# Helical recognition of an arginine-rich surface on a NUDIX hydrolase

## The chemical problem of the site

The target is a NUDIX hydrolase from an unclassified *Inquilinus* species. The family is best known for cleaving nucleoside diphosphates linked to other groups. The surface considered here is chemically mixed. A nonpolar patch of phenylalanine and isoleucine lies close to a strand and an exposed loop that are rich in arginine, with glutamates scattered among them. A binder must therefore cover greasy surface and satisfy positive charge within a small area, without setting its own charges against like charges on the target.

The binder is a helical miniprotein of 93 residues. Its structures are computed models, and every verdict on binding is likewise an estimate calculated from a modelled interface, not a laboratory result.

Target sequence: MGVTIRPQVGALPVRFDEDGILQVLLITSRRSRKWIIPKGNPMKRLAPHHAAAREAFEEAGAIGEIEGRSRGHYRHRKRKARRQFRCRVAVYVMTVERRVERFPERGERAVRWFTVDDARGAIRNRRLRELIARVAADLASSGRPAAGQPA

Starting binder sequence: GLSAAELFELIIERLERAAENAAAGRPAISEREVRELAEYLDQLIPIIRARPGDLQLLMAYASADELFVRARDENTASPRRVRRLRRAVERAQ

Co-folded model of the target and the binder:
């Protein structure tokens, strides 16, 4: 048995600002302070998109409708107990409706809205950058919500 | 421990009193009462975590959190906003 790839779920929280510009919500990782999306382990008794929504609330205080199907995935390495693991994160888009001040990990991470271009500049993981760009293009071409009118 | 419904009721009753105080020209809420509201909100978090995917519960929590932040930071409360919270809690039940 070679390298084991561990499944994870992640939420890509999005909004359209008042000018119709798509933004994504990113958080910093605990140790290296890299900009990432909310993510975590799947739960056997919970649908993957609901597990992703749970991570968005717990890590970022974000609440909203989450898509039932993944828009794609990316890989990253995780160090735990002096070992490295490869993780594959299935990504579910959340349309953020509310952000709360009081949530489980408040104060432990920076949480910030980025335009898609700024997110691509901030995120170091190449596959996550590519996925965000693809999701943004897909949302732009699929007929925008009334509140997110095209420029 | 208290149920989600009981915790929301305590929060709503306190915010209704805050709105009555503000309308009467009194301070809406004291620092001790702010701490009590924060404790009720904190007690909702494990209940929310036990019901992942319950969007209506999360939206009610978000409404309560918003009103808490306003009461703490602006020492004010709006009857209209408290009624909106009550409706969100009803949708969650």
């Amino acid at each position: 048995m070679g390298v084991t790839i561990r499944p994870q779920v992640g939420a890509l929280p999005v909004r359209f600002d008042e000018d119709g510009i798509l933004q994504v919500l990113l958080i910093t990782s605990r140790r290296s302070r890299k900009w990432i999306i909310p993510k975590g382990n799947p739960m056997k008794r919970l649908a993957p998109h609901h597990a992703a929504a749970r991570e968005a609330f717990e890590e970022a205080g974000a609440i909203g409708e989450i898509e039932g199907r993944s828009r794609g995935h990316y890989r990253h390495r995780k160090r735990k107990a002096r070992r490295q693991f490869r993780c594959r994160v299935a990504v579910y888009v959340m349309t953020v409706e509310r952000r709360v001040e009081r949530f489980p990990e408040r104060g432990e991470r920076a949480v910030r809205w980025f335009t898609v271009d700024d997110a691509r500049g901030a995120i170091r993981n190449r596959r996550l950058r590519e996925l965000i760009a693809r999701v943004a293009a897909d949302l732009a071409s699929s007929g925008r919500p009334a509140a997110g009118q095209p420029a | 421990g208290l149920s989600a419904a009981e915790l929301f009721e305590l929060i709503i009753e306190r915010l209704e009193r805050a709105a009555e105080n503000a309308a009467a020209g009194r301070p809406a809420i004291s620092e001790r009462e702010v701490r009590e509201l924060a404790e009720y909100l904190d007690q909702l978090i494990p209940i929310i975590r036990a019901r992942p995917g319950d969007l209506q519960l999360l939206m009610a929590y978000a409404s309560a959190d918003e009103l808490f932040v306003r009461a703490r930071d602006e020492n004010t409360a709006s009857p209209r906003r408290v009624r909106r919270l009550r409706r969100a809690v009803e949708r969650a039940q």

In the starting model, helices 2 and 3 of the binder make the contacts. Binder Leu58 covers target Phe57 and Ile63, with Ile48 and Tyr61 also against Phe57. Binder Ile45 lies on target Arg102, Phe103 and Pro104. Charge is paired at several points: binder Asp42 with target Arg102, Glu66 with Arg98, Arg49 with Glu58, and Arg72 with Glu101. Each variant below is compared with the parent sequence, meaning the best design up to that point.

## The loop from Val100 to Pro104

The first variant carries Asp65Phe, in helix 3 of the binder. Asp65 packs on target Val100 and Glu101, and its side chain hydrogen-bonds to the backbone of Glu101 and Arg102. Model output for Asp65Phe: severely impaired binding to the target. The parent sequence stands. Phe65 still packs on Val100 and Glu101 and adds Arg102, but the hydrogen bonds are gone. A likely reason is that a nonpolar ring replaces a negatively charged group beside a loop rich in arginine.

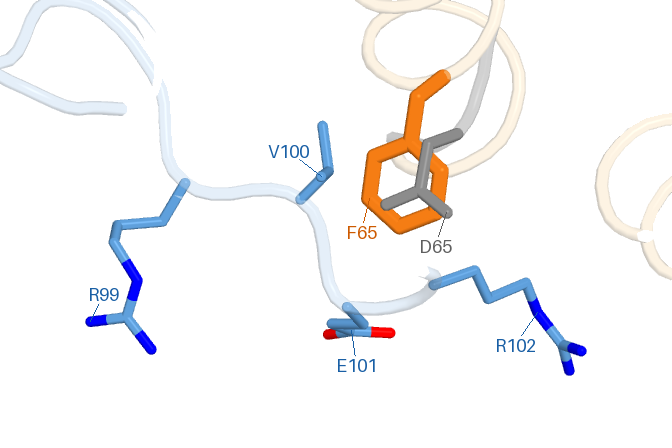
Close-up of Asp65Phe with target residues Arg99, Val100, Glu101 and Arg102; the old side chain is gray, the new one orange and the target's residues blue. These views use one predicted model apiece and draw its polar contacts as dashes; some don't hold up in repeat predictions, and the text doesn't count them.

Ile45Pro alters helix 2, where Ile45 packs on target Arg102, Phe103 and Pro104. Versus the parent sequence, the Ile45Pro variant is probably much the weaker binder, and it is set aside. Pro45 reaches the same three target residues, so its own contacts do not explain the fall. Proline fits poorly inside a helix, and a disturbed helix 2 is a plausible cause; contacts from binder Leu41, Met59 and Ala62 to the target's arginines are lost as well.

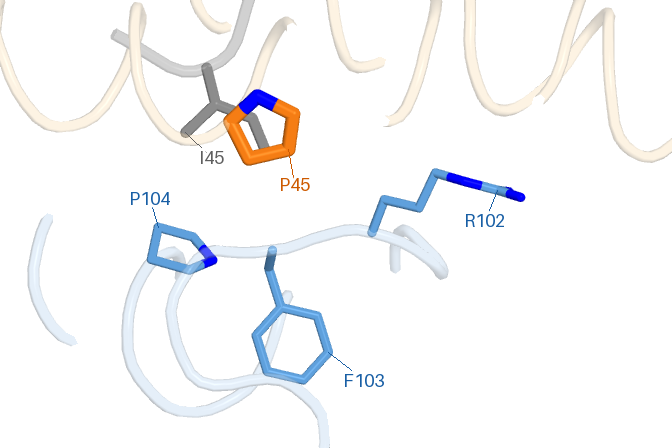
Close-up of Ile45Pro with target residues Arg102, Phe103 and Pro104.

Phe68Lys lies further along helix 3, at a residue that only grazes target Glu101 and Arg102. It is binding to the target that is assessed for the Phe68Lys variant, and the variant is predicted to bind far less strongly than the parent sequence, which is retained. The model settles on no reliable placement for it, so no new contacts can be read. With so little contact to lose, the interface does not explain the result; perhaps the large nonpolar ring matters more within the binder than against the target.

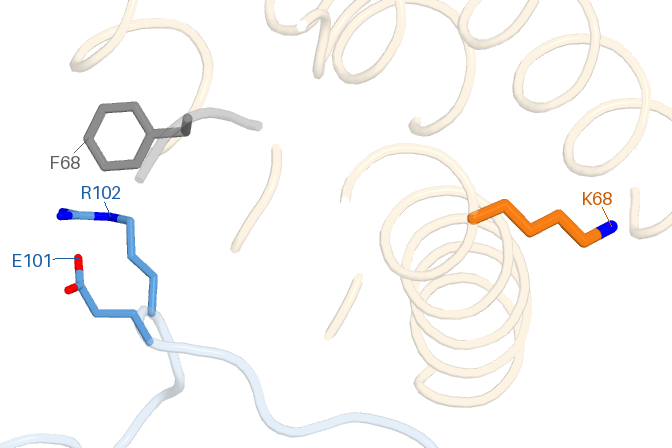
Close-up of Phe68Lys, with the variant laid onto the earlier design's pose, and target residues Glu101 and Arg102.

## The strand edge and the approach to Arg102

Met59Tyr falls in helix 3, where Met59 packs on target Arg98. Model output for Met59Tyr: improved binding to the target. The mutation is carried forward, and the parent sequence now has Tyr59. The new side chain packs on target Ile63, while the backbones of binder Ile48 and Pro52 gain hydrogen bonds to target Arg54 and Tyr61 loses its packing on Val100. An aromatic ring suits a nonpolar neighbor such as Ile63, but with contacts shifting elsewhere, the source of the gain stays uncertain.

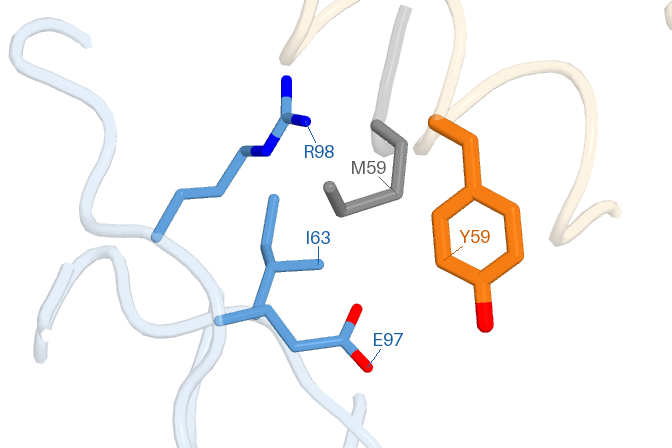
Close-up of Met59Tyr with target residues Ile63, Glu97 and Arg98.

Ala38Glu places an acid in helix 2, where the small Ala38 comes only marginally near target Arg102. Versus the parent sequence, the Ala38Glu variant is probably the weaker binder, so Ala38 is kept. Yet Glu38 packs on Arg102 and forms a salt bridge with it, and binder Arg72 no longer sits close to that like charge. These contacts look favorable and do not explain the loss. One possibility is that Arg102, already paired with binder Asp42, has little to gain from a second acid.

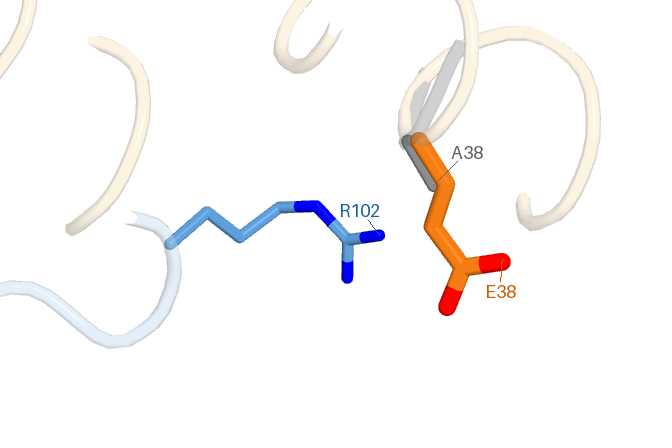
Close-up of Ala38Glu with target residue Arg102.

Phe68Pro returns to the helix 3 position that makes only slight contact with target Glu101 and Arg102. The assessment again concerns binding to the target, and the Phe68Pro variant is expected to bind much less strongly than the parent sequence, which does not change. The modelled placement is too uncertain to yield contacts. Like lysine, proline removes the large aromatic side chain, and it also fits poorly in a helix; the two effects cannot be separated here.

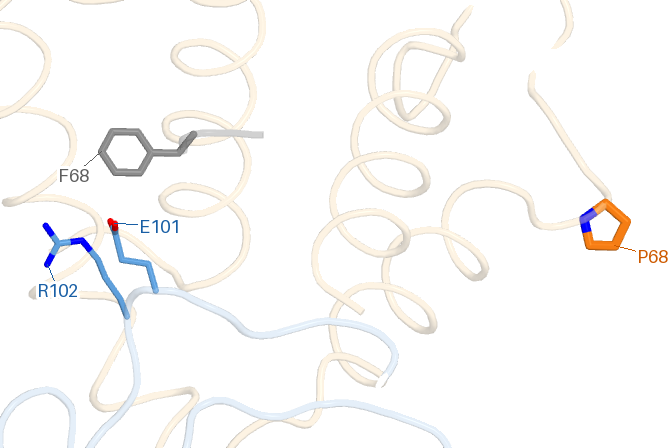
Close-up of Phe68Pro, with the variant laid onto the earlier design's pose, and target residues Glu101 and Arg102.

## The Phe57 and Ile63 patch and its borders

Leu58Tyr changes the helix 3 residue that packs on target Phe57 and Ile63. Model output for Leu58Tyr: strongly impaired binding to the target. Leu58 is retained. Tyr58 keeps both contacts and adds target Arg54, and binder Leu55 and Ala62 also pick up packing, while Ile48 loses Phe57. More contact therefore does not bring better predicted binding. The likely difficulty is fitting a larger side chain with a polar hydroxyl where a compact nonpolar one sat.

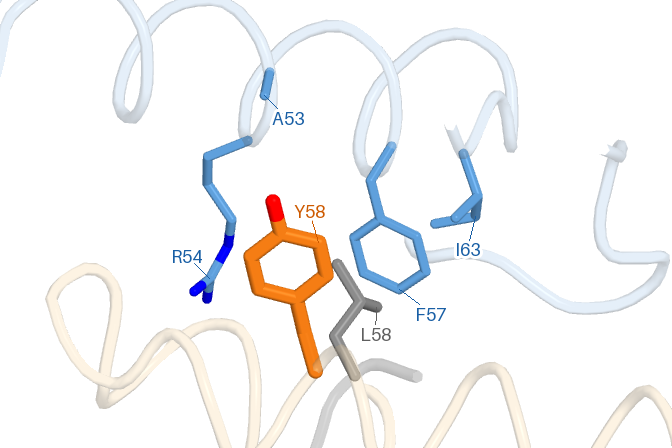
Close-up of Leu58Tyr with target residues Ala53, Arg54, Phe57 and Ile63.

Ile45Val is a much smaller change in helix 2, at the residue packed on target Arg102, Phe103 and Pro104. Versus the parent sequence, the Ile45Val variant is probably the weaker binder, and isoleucine remains. Val45 touches the same three target residues, but binder Leu41 no longer packs on Arg102. Valine is slightly smaller than isoleucine, so it may fill this nonpolar contact less completely.

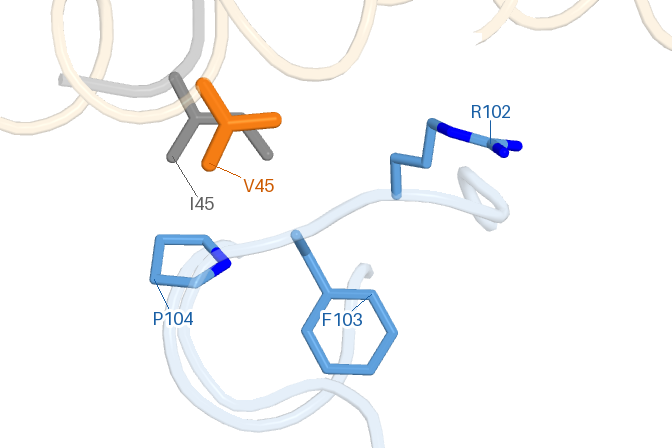
Close-up of Ile45Val with target residues Arg102, Phe103 and Pro104.

Ala62Gly trims a helix 3 residue that, in the current parent sequence, lies at the margin of target Ile63, Arg98 and Val100. Judged on binding to the target, the Ala62Gly variant is predicted to bind about as strongly as the parent sequence; it is not carried forward. Gly62 remains just as marginal to the same residues, while binder Leu55 gains packing on His50 and Tyr61 on Val100. Removing one small methyl group probably changes too little to matter.

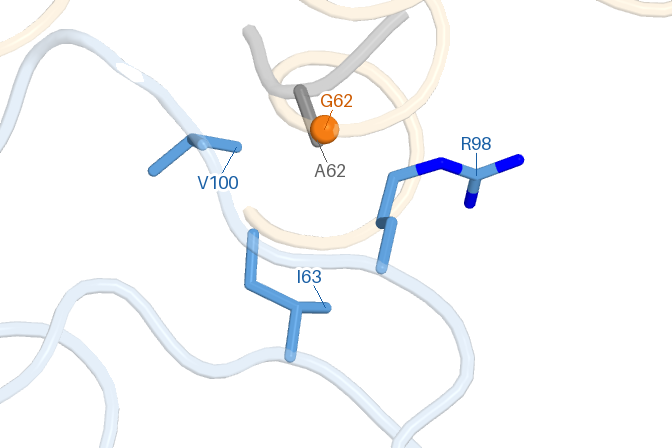
Close-up of Ala62Gly with target residues Ile63, Arg98 and Val100.

## The acidic and aromatic contacts around Arg102

Asp65Lys reverses the charge at a helix 3 residue that packs on target Val100 and Glu101. In the current parent sequence the Asp65 side chain hydrogen-bonds to the backbone of Glu101, though it also lies close to that residue's like charge. Model output for Asp65Lys: severely impaired binding to the target. Asp65 stays. No trustworthy placement emerges for the variant. Lysine could in principle suit Glu101, but it also brings positive charge towards the target's arginines, which may outweigh that benefit.

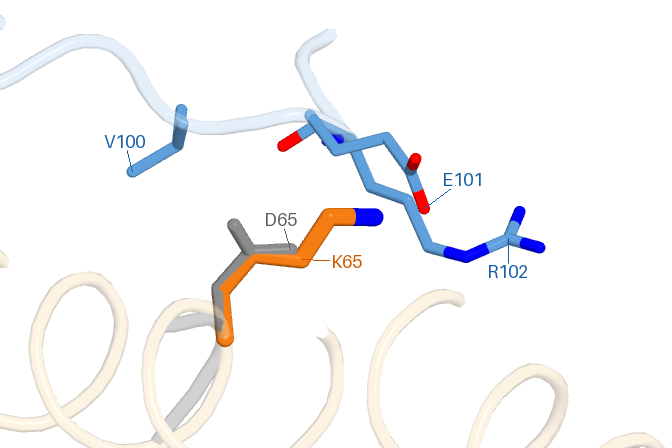
Close-up of Asp65Lys, with the variant laid onto the earlier design's pose, and target residues Val100, Glu101 and Arg102.

Ala38Asp introduces a shorter acid in helix 2, again where alanine makes only fringe contact with target Arg102. Versus the parent sequence, the Ala38Asp variant is probably the weaker binder, and alanine is kept. Asp38 does form a salt bridge with Arg102, and binder Tyr61 gains Val100, but Ile45 loses its packing on Phe103. As with glutamate, the added pairing may be largely redundant beside Asp42.

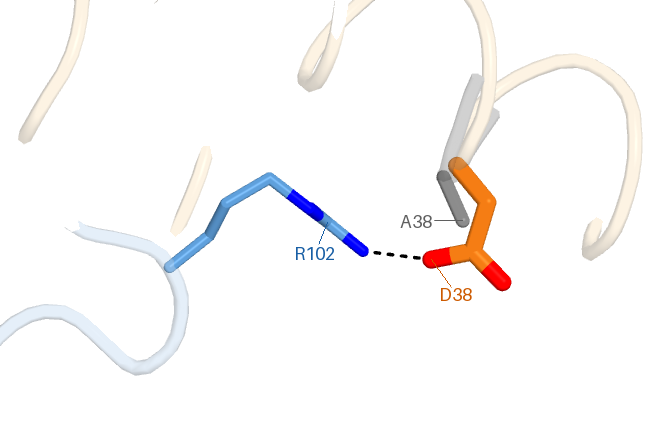
Close-up of Ala38Asp with target residue Arg102.

Asp65Asn keeps nearly the same size but removes the negative charge. The aspartate it replaces packs on target Val100 and Glu101 and hydrogen-bonds to the Glu101 backbone. On binding to the target, the Asp65Asn variant is predicted to bind less strongly than the parent sequence, which is left as it is. Asn65 packs on Val100 and Arg102, and its side chain hydrogen-bonds to the backbone of both Glu101 and Arg102; binder Ile45 loses Arg102. Since hydrogen bonding persists, the missing charge is the likelier cause.

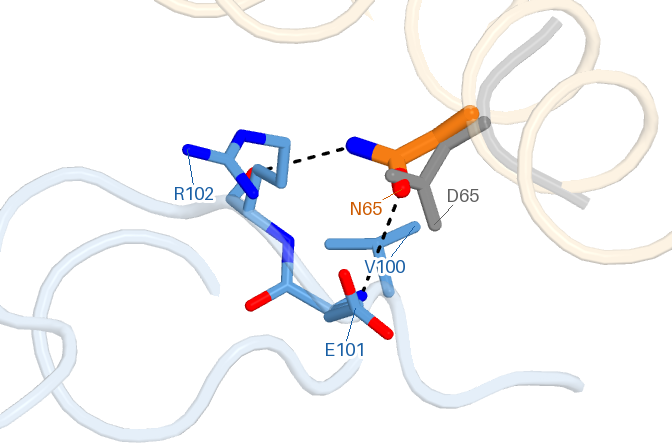
Close-up of Asp65Asn with target residues Val100, Glu101 and Arg102.

Tyr61Trp affects a helix 3 residue that packs on target Phe57 and Arg102 and whose side chain hydrogen-bonds to the Arg102 backbone. Model output for Tyr61Trp: heavily impaired binding to the target. Tyr61 is retained. The variant has no dependable modelled pose, so its contacts remain unknown. Tryptophan is aromatic too, but it is bulkier and lacks tyrosine's hydroxyl, and either difference could be responsible.

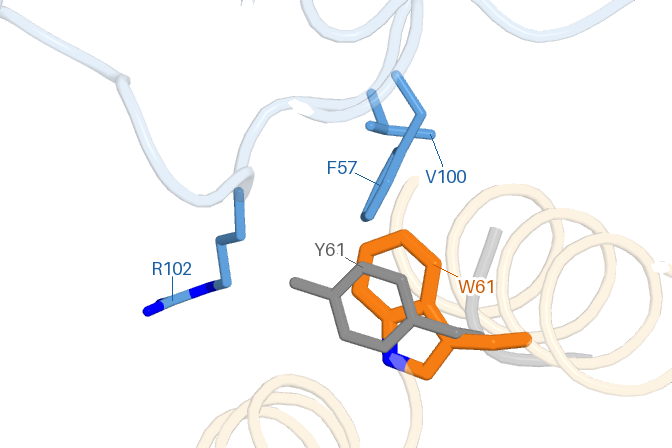
Close-up of Tyr61Trp with target residues Phe57, Val100 and Arg102.

## The interhelical loop and the neighboring strand

Gly53Phe lies in the loop between binder helices 2 and 3, where Gly53 barely meets target Leu46 and Arg54. Versus the parent sequence, the Gly53Phe variant is probably the stronger binder, and it becomes the new parent sequence. Phe53 packs on target His50 and Ala53. Elsewhere, binder Arg49 gains a backbone hydrogen bond to Arg54 and packing on Glu58, and Leu55 reaches Gly64, while Ile45 loses Arg102 and Ile48 loses both Arg54 and Phe57. A large aromatic side chain probably covers surface that glycine leaves exposed.

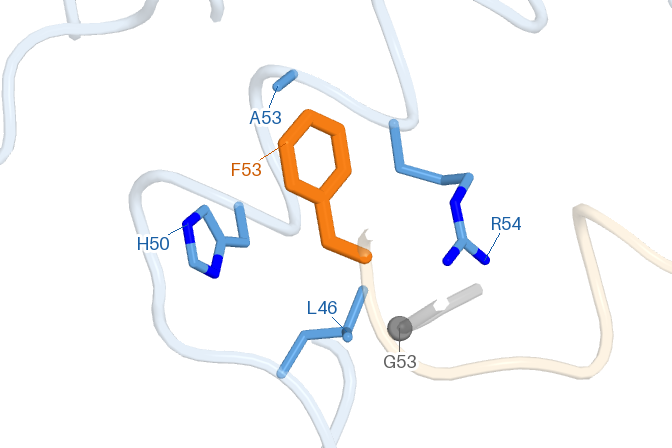
Close-up of Gly53Phe with target residues Leu46, His50, Ala53 and Arg54.

Asp65His tests another polar side chain in helix 3, in place of the aspartate that packs on target Val100 and Glu101 and hydrogen-bonds to the backbone of Glu101 and Arg102. In the assessment of binding to the target, the Asp65His variant is predicted to bind less strongly than the parent sequence, so the aspartate remains. His65 keeps all these contacts and adds packing on Arg102, but binder Arg49 loses its backbone bond to Arg54 and its packing on Glu58, and Phe53 loses His50. Losing aspartate's full negative charge is again a plausible reason.

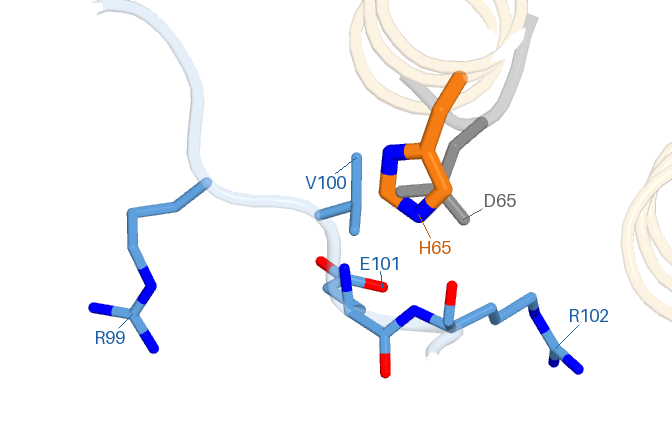
Close-up of Asp65His with target residues Arg99, Val100, Glu101 and Arg102.

Arg51Met changes a loop residue whose backbone, not its side chain, hydrogen-bonds to target Arg54. Model output for Arg51Met: markedly impaired binding to the target. Arg51 is kept. The binder shifts in the model, Met51 holds no steady contact with the target, and Arg49 no longer packs on Glu58. The parent's contacts give its arginine side chain no direct role, so why the substitution costs so much is unclear.

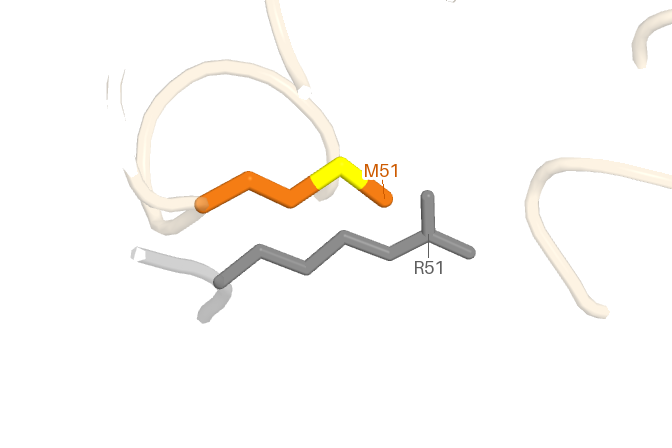
Close-up of Arg51Met, with the old binder laid onto the new pose and no target residue close enough to be drawn.

Tyr59Met restores the original helix 3 residue, now alongside Phe53. Tyr59 packs on target Ile63, Glu97 and Arg98 and hydrogen-bonds to Glu97. Versus the parent sequence, the Tyr59Met variant is probably an equally good binder; the parent sequence, with Tyr59, is retained. Met59 packs on Glu97 and Arg98 but gives up Ile63 and the hydrogen bond. Those tyrosine contacts apparently add little in this setting, perhaps because the flexible, nonpolar methionine covers the surface nearly as well.

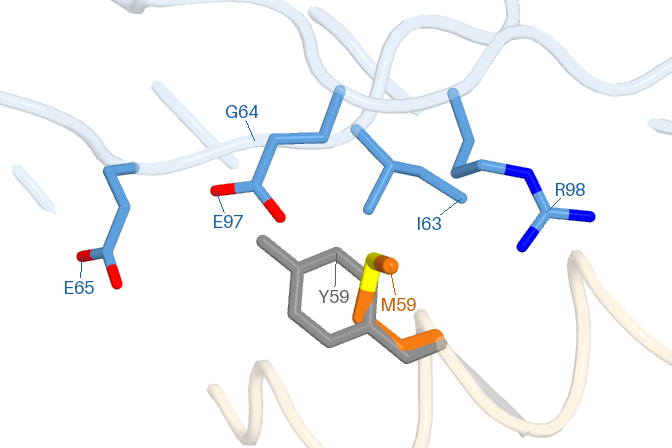
Close-up of Tyr59Met with target residues Ile63, Gly64, Glu65, Glu97 and Arg98.

Asp65Asn is tried again, now with Tyr59 and Phe53 both present. Asp65 packs on target Val100 and Glu101 and hydrogen-bonds to the backbone of Glu101 and Arg102. The question is once more binding to the target, and here the Asp65Asn variant is predicted to bind far less strongly than the parent sequence, which stands. Asn65 packs only on Val100 and hydrogen-bonds only to the Arg102 backbone. The backbones of binder Arg49 and Arg51 also lose their bonds to Arg54. The loss of negative charge remains a consistent explanation, with weakened local contacts alongside it.

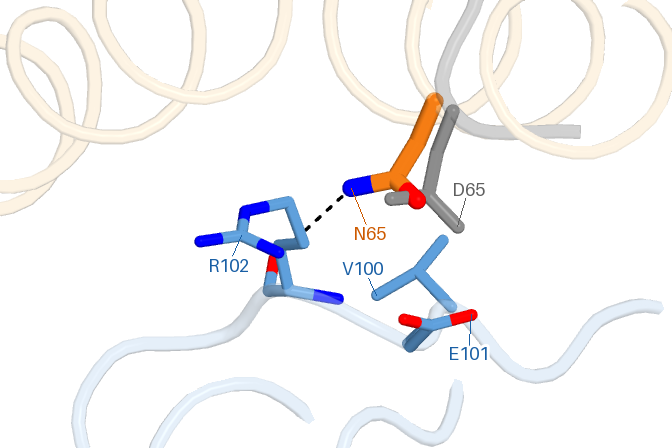
Close-up of Asp65Asn with target residues Val100, Glu101 and Arg102.

## The assembled interface

The best design overall is the starting binder with Met59Tyr + Gly53Phe. It is predicted to bind far more strongly than the starting design, and its modelled interface is confident.

Final binder sequence: GLSAAELFELIIERLERAAENAAAGRPAISEREVRELAEYLDQLIPIIRARPFDLQLLYAYASADELFVRARDENTASPRRVRRLRRAVERAQ

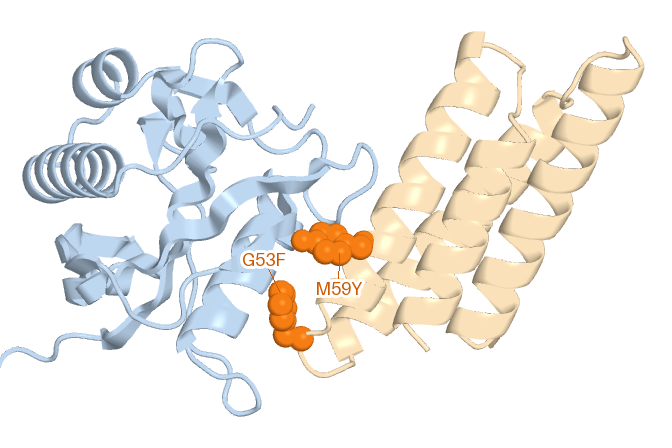
The whole final complex, with the target pale blue, the binder pale orange and the side chains that differ from the start shown as orange spheres.

## What this target wants from a binder

The predictions favor a binder that matches each part of the site with a distinct kind of side chain. Facing the Val100 to Arg102 loop, position 65 calls for aspartate: phenylalanine, lysine, asparagine and histidine are all predicted to weaken binding. Asparagine and histidine do so while still hydrogen-bonding to the loop's backbone, which suggests that negative charge matters as well as polarity.

Against the nonpolar surface, the predictions favor leucine at 58 and isoleucine at 45, where even valine is a step down. Position 61 favors tyrosine over the bulkier tryptophan. At position 53 a large aromatic residue is preferred to glycine, probably because it covers target His50 and Ala53. Position 59 is more forgiving: tyrosine improves the original design, yet methionine serves about equally well once Phe53 is present. Position 62 accepts alanine or glycine.

Contact with the target is not the whole story. Phe68 and Arg51 have little or no visible side-chain role at the interface, yet the substitutions tried there are predicted to be costly. Conversely, a new salt bridge is no guarantee of improvement, as both acids at position 38 show; alanine is preferred there.

The predictions thus advise against proline at the helical positions 45 and 68, positive charge at 65, and extra bulk at 58 or 61. The ion pairs made by binder Asp42, Arg49, Glu66 and Arg72 persist in the final model and look chemically sensible, but no variant changes those residues, so their importance remains an inference.